The target was 1,4-dihydroxy-2-naphthoyl-CoA hydrolase from Synechococcus sp.

Target sequence: MNAYPWLEIPRTVRFSDTDAAGVMHFQHLLGWCHQAWEDSLEQFGIPVGAVFPGGRSDQPSVALPIVHCHADFRAPMYVGDAAVIHLLPKRIDPGCFEVVSEISLNTQKVASGCLQHLAIDAVTRQRCSLPEPIERWIEASTLGQIQPL

Starting minibinder, 78 residues: GEVSIHLELENELGEIIEIDLTFPSSFLSTNQKPDPSVDDPLLDENALVEIIFKKDGDVSVEVESEIHDYEVTLEISN

Computed backbone of the complex, before any changes:
């Protein structure tokens, strides 16, 4: 039983993700990582307008720009492939976090990505603390990790 | 082998975004290597990055942003 269902996001490779030969463009991997994070927040119960600008609600006071990303492509993916994206969020410091996404086909890892976010005040662009909803999401997503004493 | 690409995108304010990609070199030698781009709506206010892989092994990068001017530093290892 998965105690963290919001950290396991299924996604099927769509034709729009692929070239004419049906092979997924590797540039879409980071977009998949970001969209999986958005889906995870929604499944956890965080409204879109609490975190992201441009919604129908009031704009968030804290922006979360990406300051680093990386992707590791191990095997190609093809249209129709049923992937599962496993999210591994991690707090880096009071104003910075990252989300690792591990992409698997039939339990075999085929790719991974990482998006590192920095919290800034949306108006002044000065570094600030993570928004409370993000803090709650990270904390809940890392509960049950046991450190040896 | 593997190909590793490291990009640094620096805007006019000195803010830096780092991008690291690693993939098998066979992705370059087949028709499975499509036109690359990074489409991230939160990547520095909708900056779009396109990485173009040429048959001679050269790589070029184009960055499009409505808000910032970016300078690009590119490093490739094989």
């Amino acid at each position: 039983m998965n105690a963290y269902p919001w950290l396991e996001i299924p996604r099927t490779v769509r034709f729009s993700d692929t070239d004419a030969a049906g092979v997924m463009h590797f540039q879409h991997l980071l977009g998949w990582c970001h969209q999986a994070w958005e889906d995870s927040l929604e499944q956890f119960g965080i409204p879109v307008g609490a975190v992201f600008p441009g919604g129908r609600s009031d704009q968030p006071s804290v922006a979360l720009p990406i300051v680093h990303c990386h992707a590791d492509f191990r095997a190609p993916m093809y249209v129709g492939d049923a992937a599962v994206i496993h999210l591994l969020p991690k707090r880096i410091d009071p104003g910075c976090f990252e989300v690792v996404s591990e992409i698997s086909l039939n339990t075999q890892k085929v790719a991974s990505g990482c998006l590192q976010h920095l919290a800034i005040d949306a108006v002044t662009r000065q570094r600030c603390s993570l928004p409370e909803p993000i803090e709650r999401w990270i904390e809940a997503s890392t509960l049950g990790q046991i450190q040896p004493l | 082998g593997e190909v590793s690409i490291h990009l640094e995108l620096e805007n006019e304010l000195g803010e830096i975004i780092e991008i690291d990609l690693t993939f098998p070199s066979s992705f370059l030698s087949t028709n499975q290597k499509p036109d690359p781009s990074v489409d991230d709506p939160l990547l520095d206010e909708n900056a779009l990055v396109e990485i173009i892989f040429k048959k001679d092994g050269d790589v070029s990068v184009e960055v499009e942003s409505e808000i910032h001017d970016y300078e690009v530093t590119l490093e490739i290892s094989n």

Every structure and binding effect described here was predicted by computer, not measured.

Round 1 made the replacements I16W, P34T and L42K in the starting binder. Leu42 had rested against the target's His34 and Pro53, while Ile16 grazed its Val67 and Pro34 its His25 and Gln27. The variant ranked about the same, so the start remained the reference, the best design so far and the basis for the next round. The variant could not be placed reliably on the target, leaving no contacts to interpret.

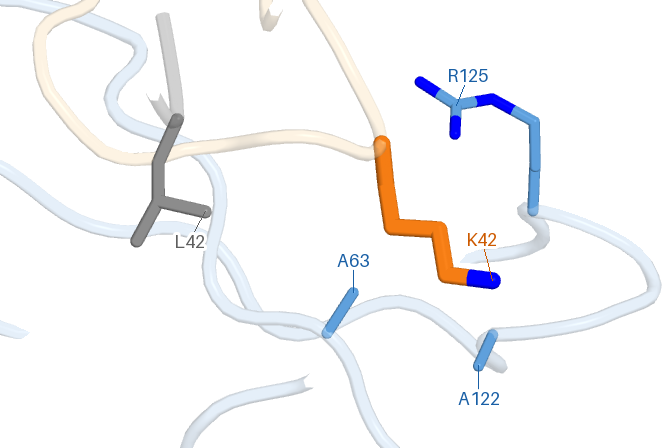
L42K near target Ala63, Ala122 and Arg125, with the old binder laid onto the new pose (old side chain gray, new orange, target residues blue). Throughout, dashed lines are the polar contacts of just the one model drawn; the text follows the consensus of the predictions, so the two can differ.

Round 2 tried N31L, P34L and D40I, at loop positions that had brushed target Asp19, His25/Gln27 and Ile66, respectively. The set was predicted to impair binding and was dropped. Its pose was too uncertain to show why.

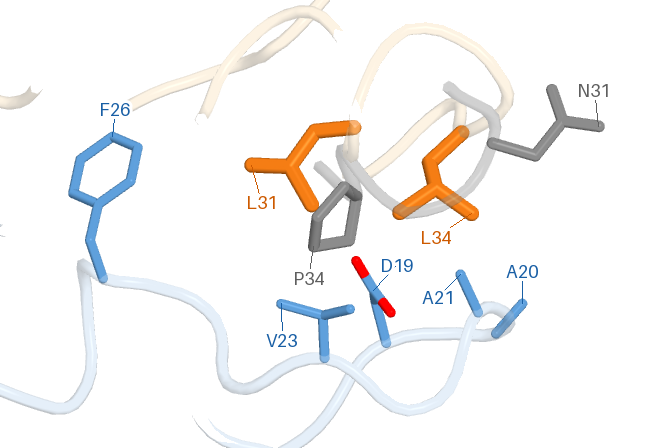
P34L and N31L near target Asp19, Ala20 and Phe26, with the old binder laid onto the new pose.

Round 3 combined E18Q, D35Y and P36H. Binder Glu18 had paired its backbone with target Val67 and Cys69 and leaned on His68. Binder Asp35 had a backbone hydrogen bond to target Gln27, and Pro36 lay against target Phe26 and Gln27. This design ranked higher and became the reference. Gln18 kept the same contacts, Tyr35 settled against target Phe26, Gln27 and Leu30, and His36 only skimmed Gln27. The pose shifted, and binder Glu45 lost its salt bridge to target Arg125. Covering a partly hydrophobic patch with a ring may have helped, but no replacement was tested alone.

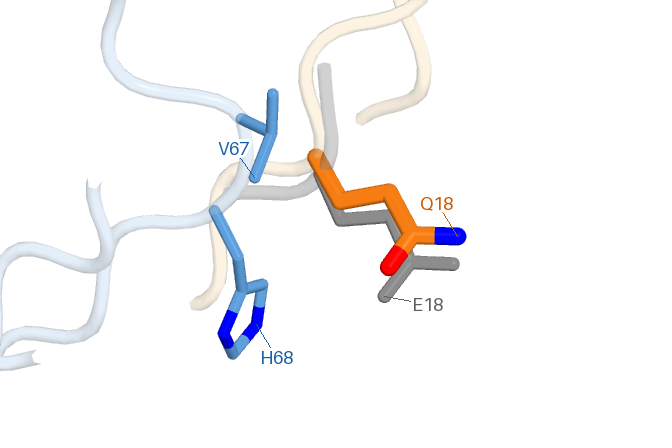
E18Q beside target Val67 and His68.

In round 4 came F23L, K33N and V38Y. Binder Phe23 had contacted target Phe73, Lys33 had grazed target His25 and Gln27, and Val38 had sat against target Leu30 and His34. Predicted binding hardly moved, and the reference stayed. Leu23 reached target Phe26 and Phe73, suggesting that an aliphatic side chain could also serve this aromatic patch. Asn33 met target His25, while Tyr38 had only a glancing contact with target Ile66.

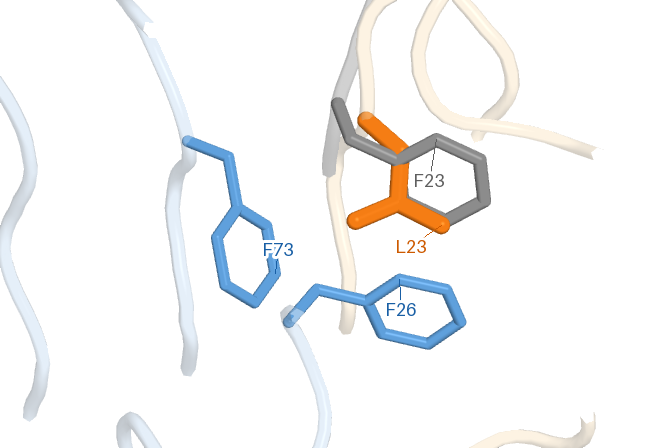
F23L beside target Phe26 and Phe73.

Round 5 introduced D20H, P34L and D40V. Binder Asp20 had hydrogen-bonded to target His68, rested on His70 and paired its backbone with Cys69 and Ala71. Pro34 had lightly touched target Gln27, and Asp40 target Pro65 and Ile66. The result ranked level with the reference and was not kept. His20 retained only the backbone pairing, Leu34 had no lasting contact, and Val40 brushed target Leu30 and Cys69. In the shifted pose, binder Thr22 lost its pairing with target Phe73, perhaps offset by gains such as a hydrogen bond from binder Lys33 to target His25.

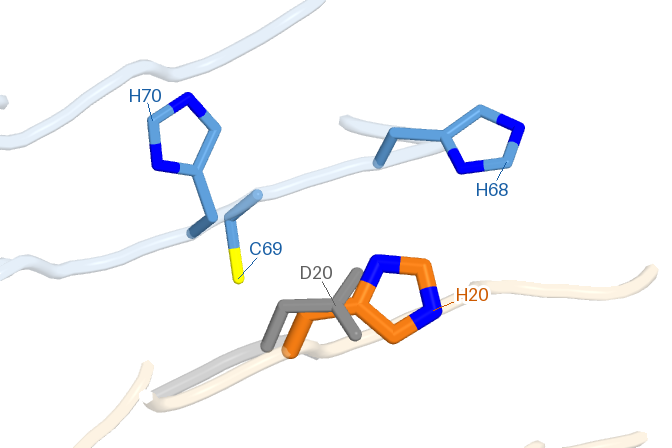
D20H beside target His68, Cys69 and His70.

Round 6 tested N31E, Y35N and L43D. Asn31 had no regular partner, Tyr35 had covered target Phe26, Gln27 and Leu30, and Leu43 had contacted target Pro65. With predicted binding essentially unchanged, the reference stood. Glu31 stayed free, Asp43 still met Pro65, and Asn35 hydrogen-bonded to Gln27. Polar bonding could apparently stand in for the ring here, a reason not to credit round 3 to tyrosine alone.

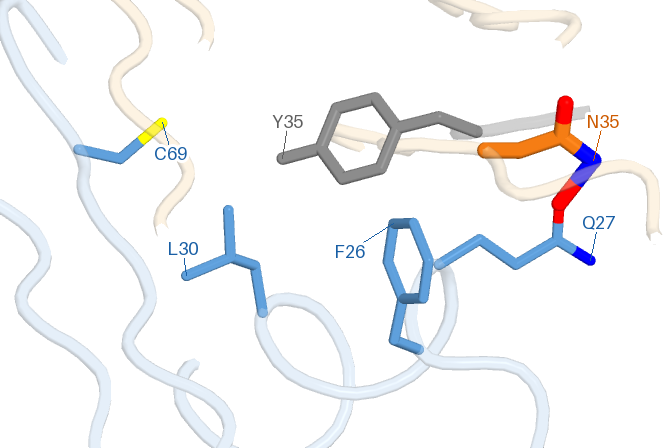
Y35N beside target Phe26, Gln27 and Leu30.

Round 7 brought D20Y, P34Q and H36N. Asp20 had engaged target His68 and His70 from the paired strand, while Pro34 and His36 had skimmed target Gln27. The variant ranked neither better nor worse and was set aside. Tyr20 kept the backbone pairing and lay against both histidines, without the hydrogen bond to His68. Gln34 made a backbone hydrogen bond to Gln27, and Asn36 found no partner. The pose moved and binder Lys33 formed a salt bridge with target Asp19, so gains and losses may have cancelled.

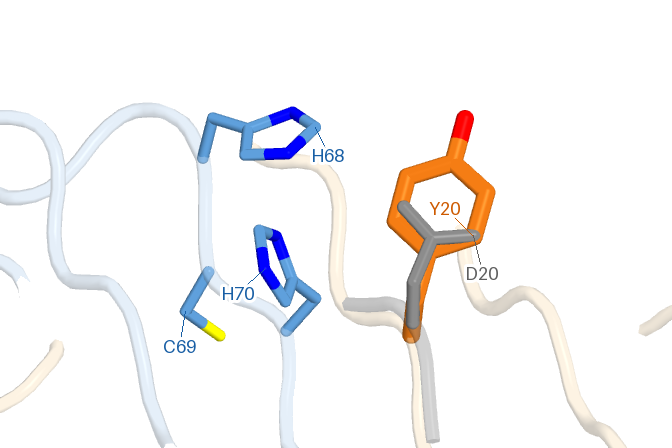
D20Y beside target His68, Cys69 and His70.

Round 8 applied I19V, D20Q and N31V. Ile19 had nestled against target Cys69, next to Asp20 and its bond to target His68, while Asn31 had no consistent contact. These replacements were predicted to diminish binding and were discarded. No dependable pose emerged, so it is only a guess that the shorter valine weakened packing along the paired strand.

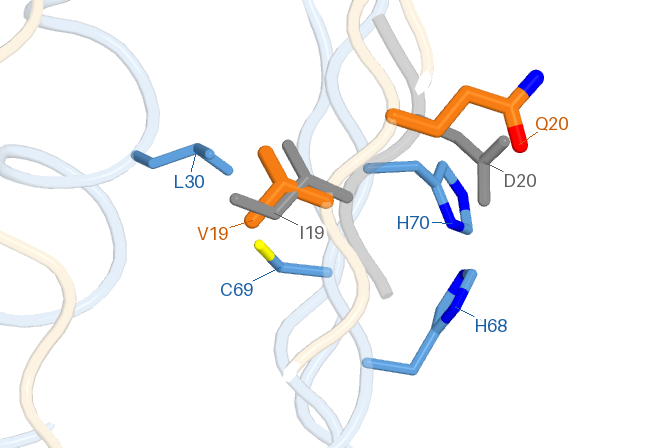
D20Q and I19V near target Leu30, His68, Cys69 and His70.

Round 9 made I19W, P24M and N31Y. Ile19 had sat on target Cys69 and Pro24 on target Phe73, with Asn31 unengaged. The design probably ranked lower, and the reference was retained. Trp19 reached target Leu30 as well as Cys69, Met24 paired its backbone with target Phe73 and touched Arg74, and Tyr31 engaged target Phe26. These added contacts did not explain the result, though the shifted pose might reflect difficulty fitting larger side chains.

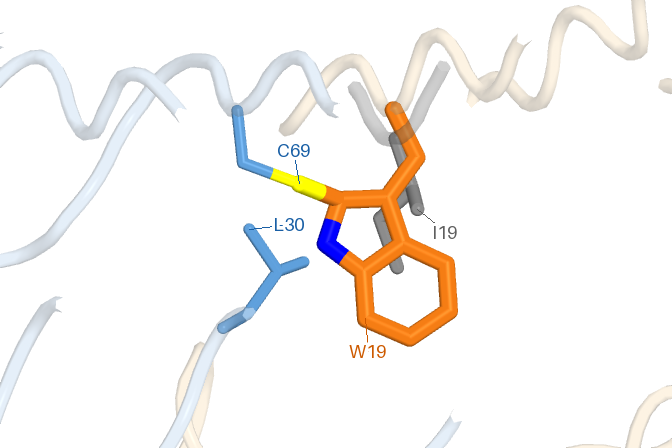
I19W beside target Leu30 and Cys69.

Round 10 used I17W, K33N and D40L. The old residues had made only light contacts: Ile17 with target Ile66 and Val67, Lys33 with target His25 and Gln27, and Asp40 with target Pro65 and Ile66. It ranked worse and went no further. Trp17 pressed more fully against Ile66 and Val67, while Asn33 and Leu40 remained marginal. However, the binder moved and its Gln18 lost the backbone hydrogen bond to target Val67. The bulky indole may have pried open that end of the strand pairing.

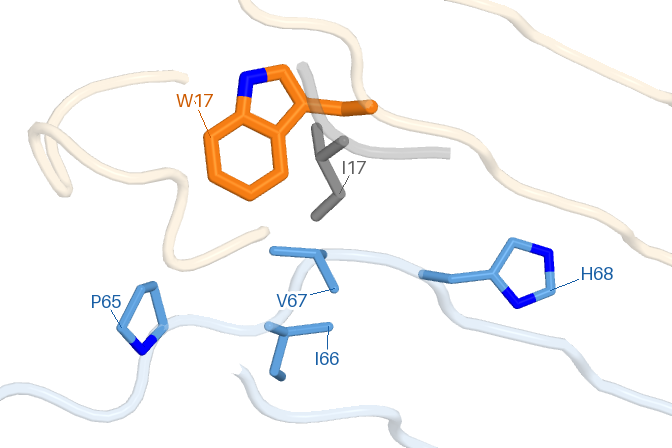
I17W beside target Pro65, Ile66, Val67 and His68.

Round 11 combined F27Y, H36E and D39P. Phe27 had leaned on target Phe73, His36 had grazed target Gln27, and Asp39 had no stable contact. Together they were predicted to improve binding slightly, and this design became the reference. Tyr27 now lay against target Phe26, Glu36 against target Gln27, and Pro39 against target His34 and Ile66. Exchanging an idle carboxylate for a rigid, nonpolar ring plausibly helped, although the small gain belonged to the whole set.

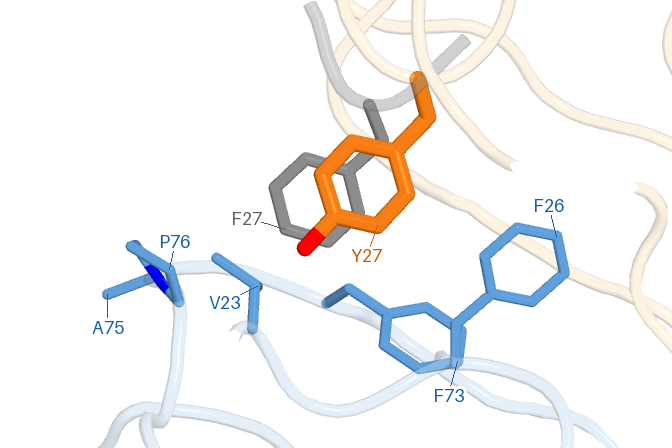
F27Y among target Phe26, Phe73, Ala75 and Pro76.

Round 12 tried K33E, E45N and L74V. Lys33 had brushed target Gln27, and neither Glu45 nor Leu74 had held on to the target. The ranking was much the same, so nothing was carried forward. Glu33 just reached target His25, and Asn45 and Val74 stayed out of contact. These positions presumably contributed little in this pose.

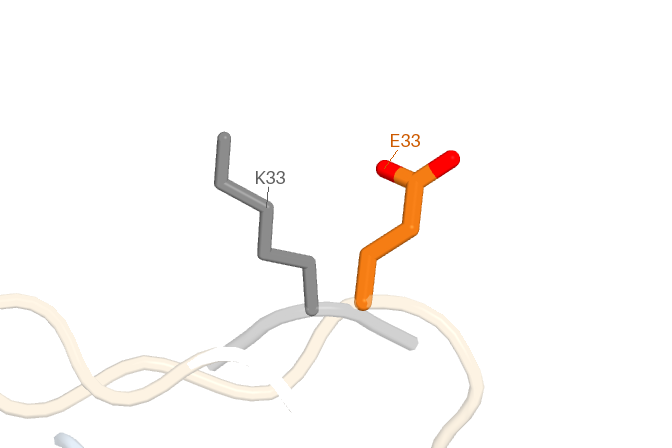
K33E, with no target residue close enough to be drawn.

Round 13 introduced T22I, P34Y and Y35S. Thr22 had paired its backbone with target Ala71 and Phe73, while Tyr35 and, more faintly, Pro34 had touched target Gln27. A lower ranking left the reference in place. Ile22 kept the pairing and added contact with target His70 and Asp72, Tyr34 met target Phe26 and Gln27, and Ser35 made a backbone hydrogen bond to Gln27. Binder Pro39 lost target His34. Putting a hydrophobic group against the charged Asp72 might have been costly, but the contacts gave no clear explanation.

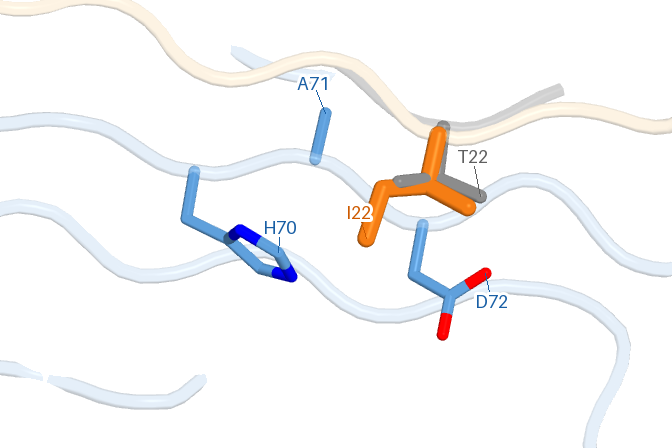
T22I beside target His70, Ala71 and Asp72.

In round 14 the replacements were D20L, L21Y and F23W. Asp20 had hydrogen-bonded to target His68, Leu21 had rested on target Ala71, and Phe23 on target Phe73. The combination was predicted to impair binding and was rejected. Leu20 kept its backbone pairing but lost the His68 bond, Tyr21 reached target Phe26 and Leu30, and Trp23 spanned target Phe26 and Phe73. The pose shifted, and binder Gln18 also came off His68. Since rounds 5 and 7 had tolerated losing the Asp20 side-chain bond, crowding by the larger rings seemed a plausible contributor.

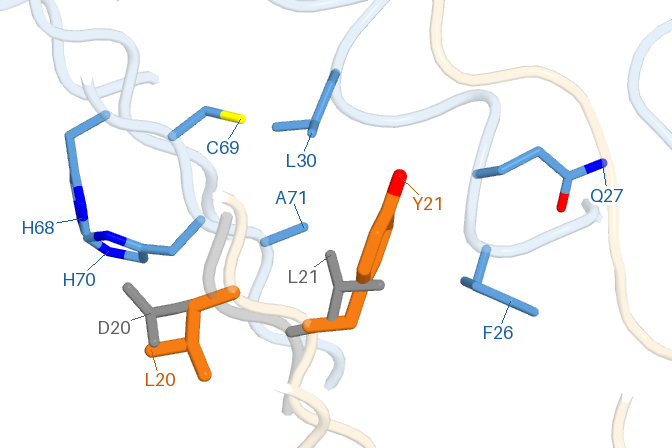
D20L and L21Y near target Phe26, Leu30, His68, His70 and Ala71.

Round 15 tested N31L, D40I and E45N. Asn31 had skimmed target Asp19 and Phe26, Asp40 had skimmed target Pro65 and Ile66, and Glu45 had no persistent partner. This set was predicted to boost binding greatly and became the reference. In a shifted pose, Asn45 lay against Pro65 and Ile66 and hydrogen-bonded to the Ile66 backbone, a job well suited to a small amide. Ile40 only grazed target Leu30 and Cys69, and Leu31 had no lasting contact. Binder Asp44 gained a hydrogen bond to target His34, and binder Val38 met target Phe26 and Gln27.

All three replacements had appeared before: N31L and D40I ranked worse alongside P34L in round 2, and E45N was part of a neutral set in round 12. The benefit therefore seemed to depend on context, perhaps because the changes together let the loop settle differently.

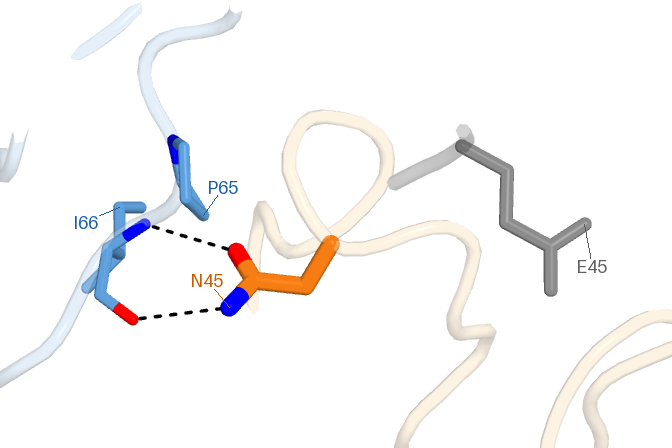
E45N beside target Pro65 and Ile66, with the old binder laid onto the new pose.

Round 16 made I17Y, P24V and P39L. Ile17 had brushed target Ile66 and Val67, Pro24 had sat on target Phe73, and Pro39 had grazed target Gln27. The variant ranked far worse and was dropped. Tyr17 hydrogen-bonded to the Ile66 backbone, Val24 paired with the Phe73 backbone and touched target Arg74, and Leu39 lost contact. As the binder moved, its Glu15 lost a salt bridge to target Arg125, its Asp44 the bond to target His34, and its Val38 the contact with target Gln27. Extra bulk at position 17, or the loss of the prolines' stiffness, may have disturbed the wider fit.

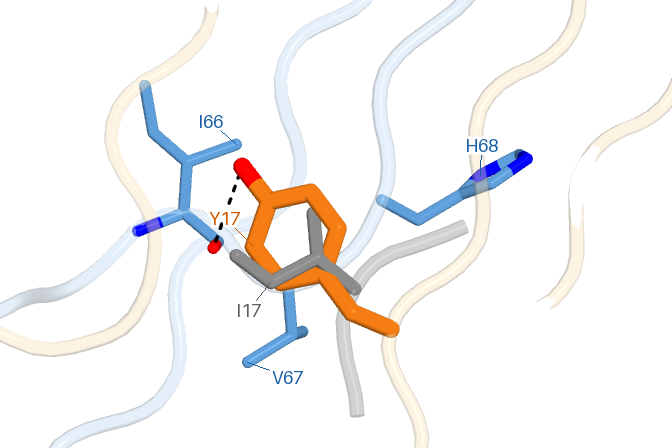
I17Y beside target Ile66, Val67 and His68.

The best design overall came from round 15 and ranked far higher than the start, with a confidently predicted interface. It carried E18Q, F27Y, N31L, D35Y, P36E (by way of histidine), D39P, D40I and E45N.

Final sequence: GEVSIHLELENELGEIIQIDLTFPSSYLSTLQKPYESVPIPLLDNNALVEIIFKKDGDVSVEVESEIHDYEVTLEISN

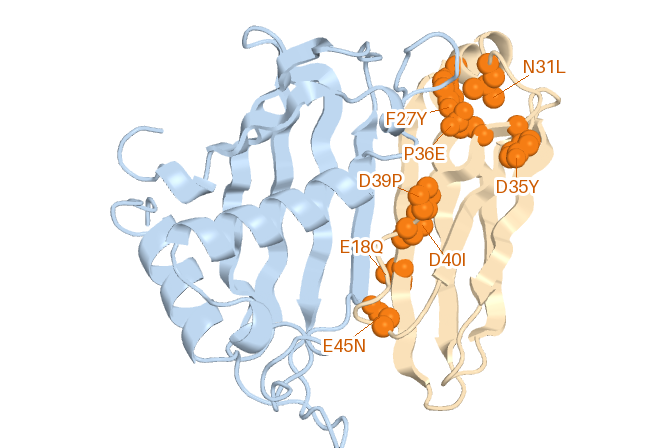
The whole final complex, with the target pale blue, the binder pale orange and side chains that differ from the start as orange spheres.

The predictions favored a binder strand whose positions 18, 20 and 22 paired backbone to backbone with target Val67, Cys69, Ala71 and Phe73. Binder Ile19 covered Cys69, while position 20 tolerated histidine or tyrosine in place of aspartate. Target Phe26 and Phe73 suited hydrophobic or aromatic partners, supplied by binder Phe23, Pro24, Tyr27, Val38 and Phe53. In the binder's loop, nonpolar Pro41 covered target Leu30, Gly31 and His34, and Leu42 met target Ile66. Polar side chains completed the fit: Glu15 for target Arg125, Asp44 for target His34, and Asn45 for the target's Ile66 backbone.

The predictions disfavored sets that put large rings at binder position 17, or at 21 and 23 together, and sets that replaced Ile19, Thr22 or Pro24, although none of these changes was isolated and round 9 was uncertain. Extra local contact was often not enough, so the pattern favored refining the surrounding positions while leaving the strand pairing undisturbed.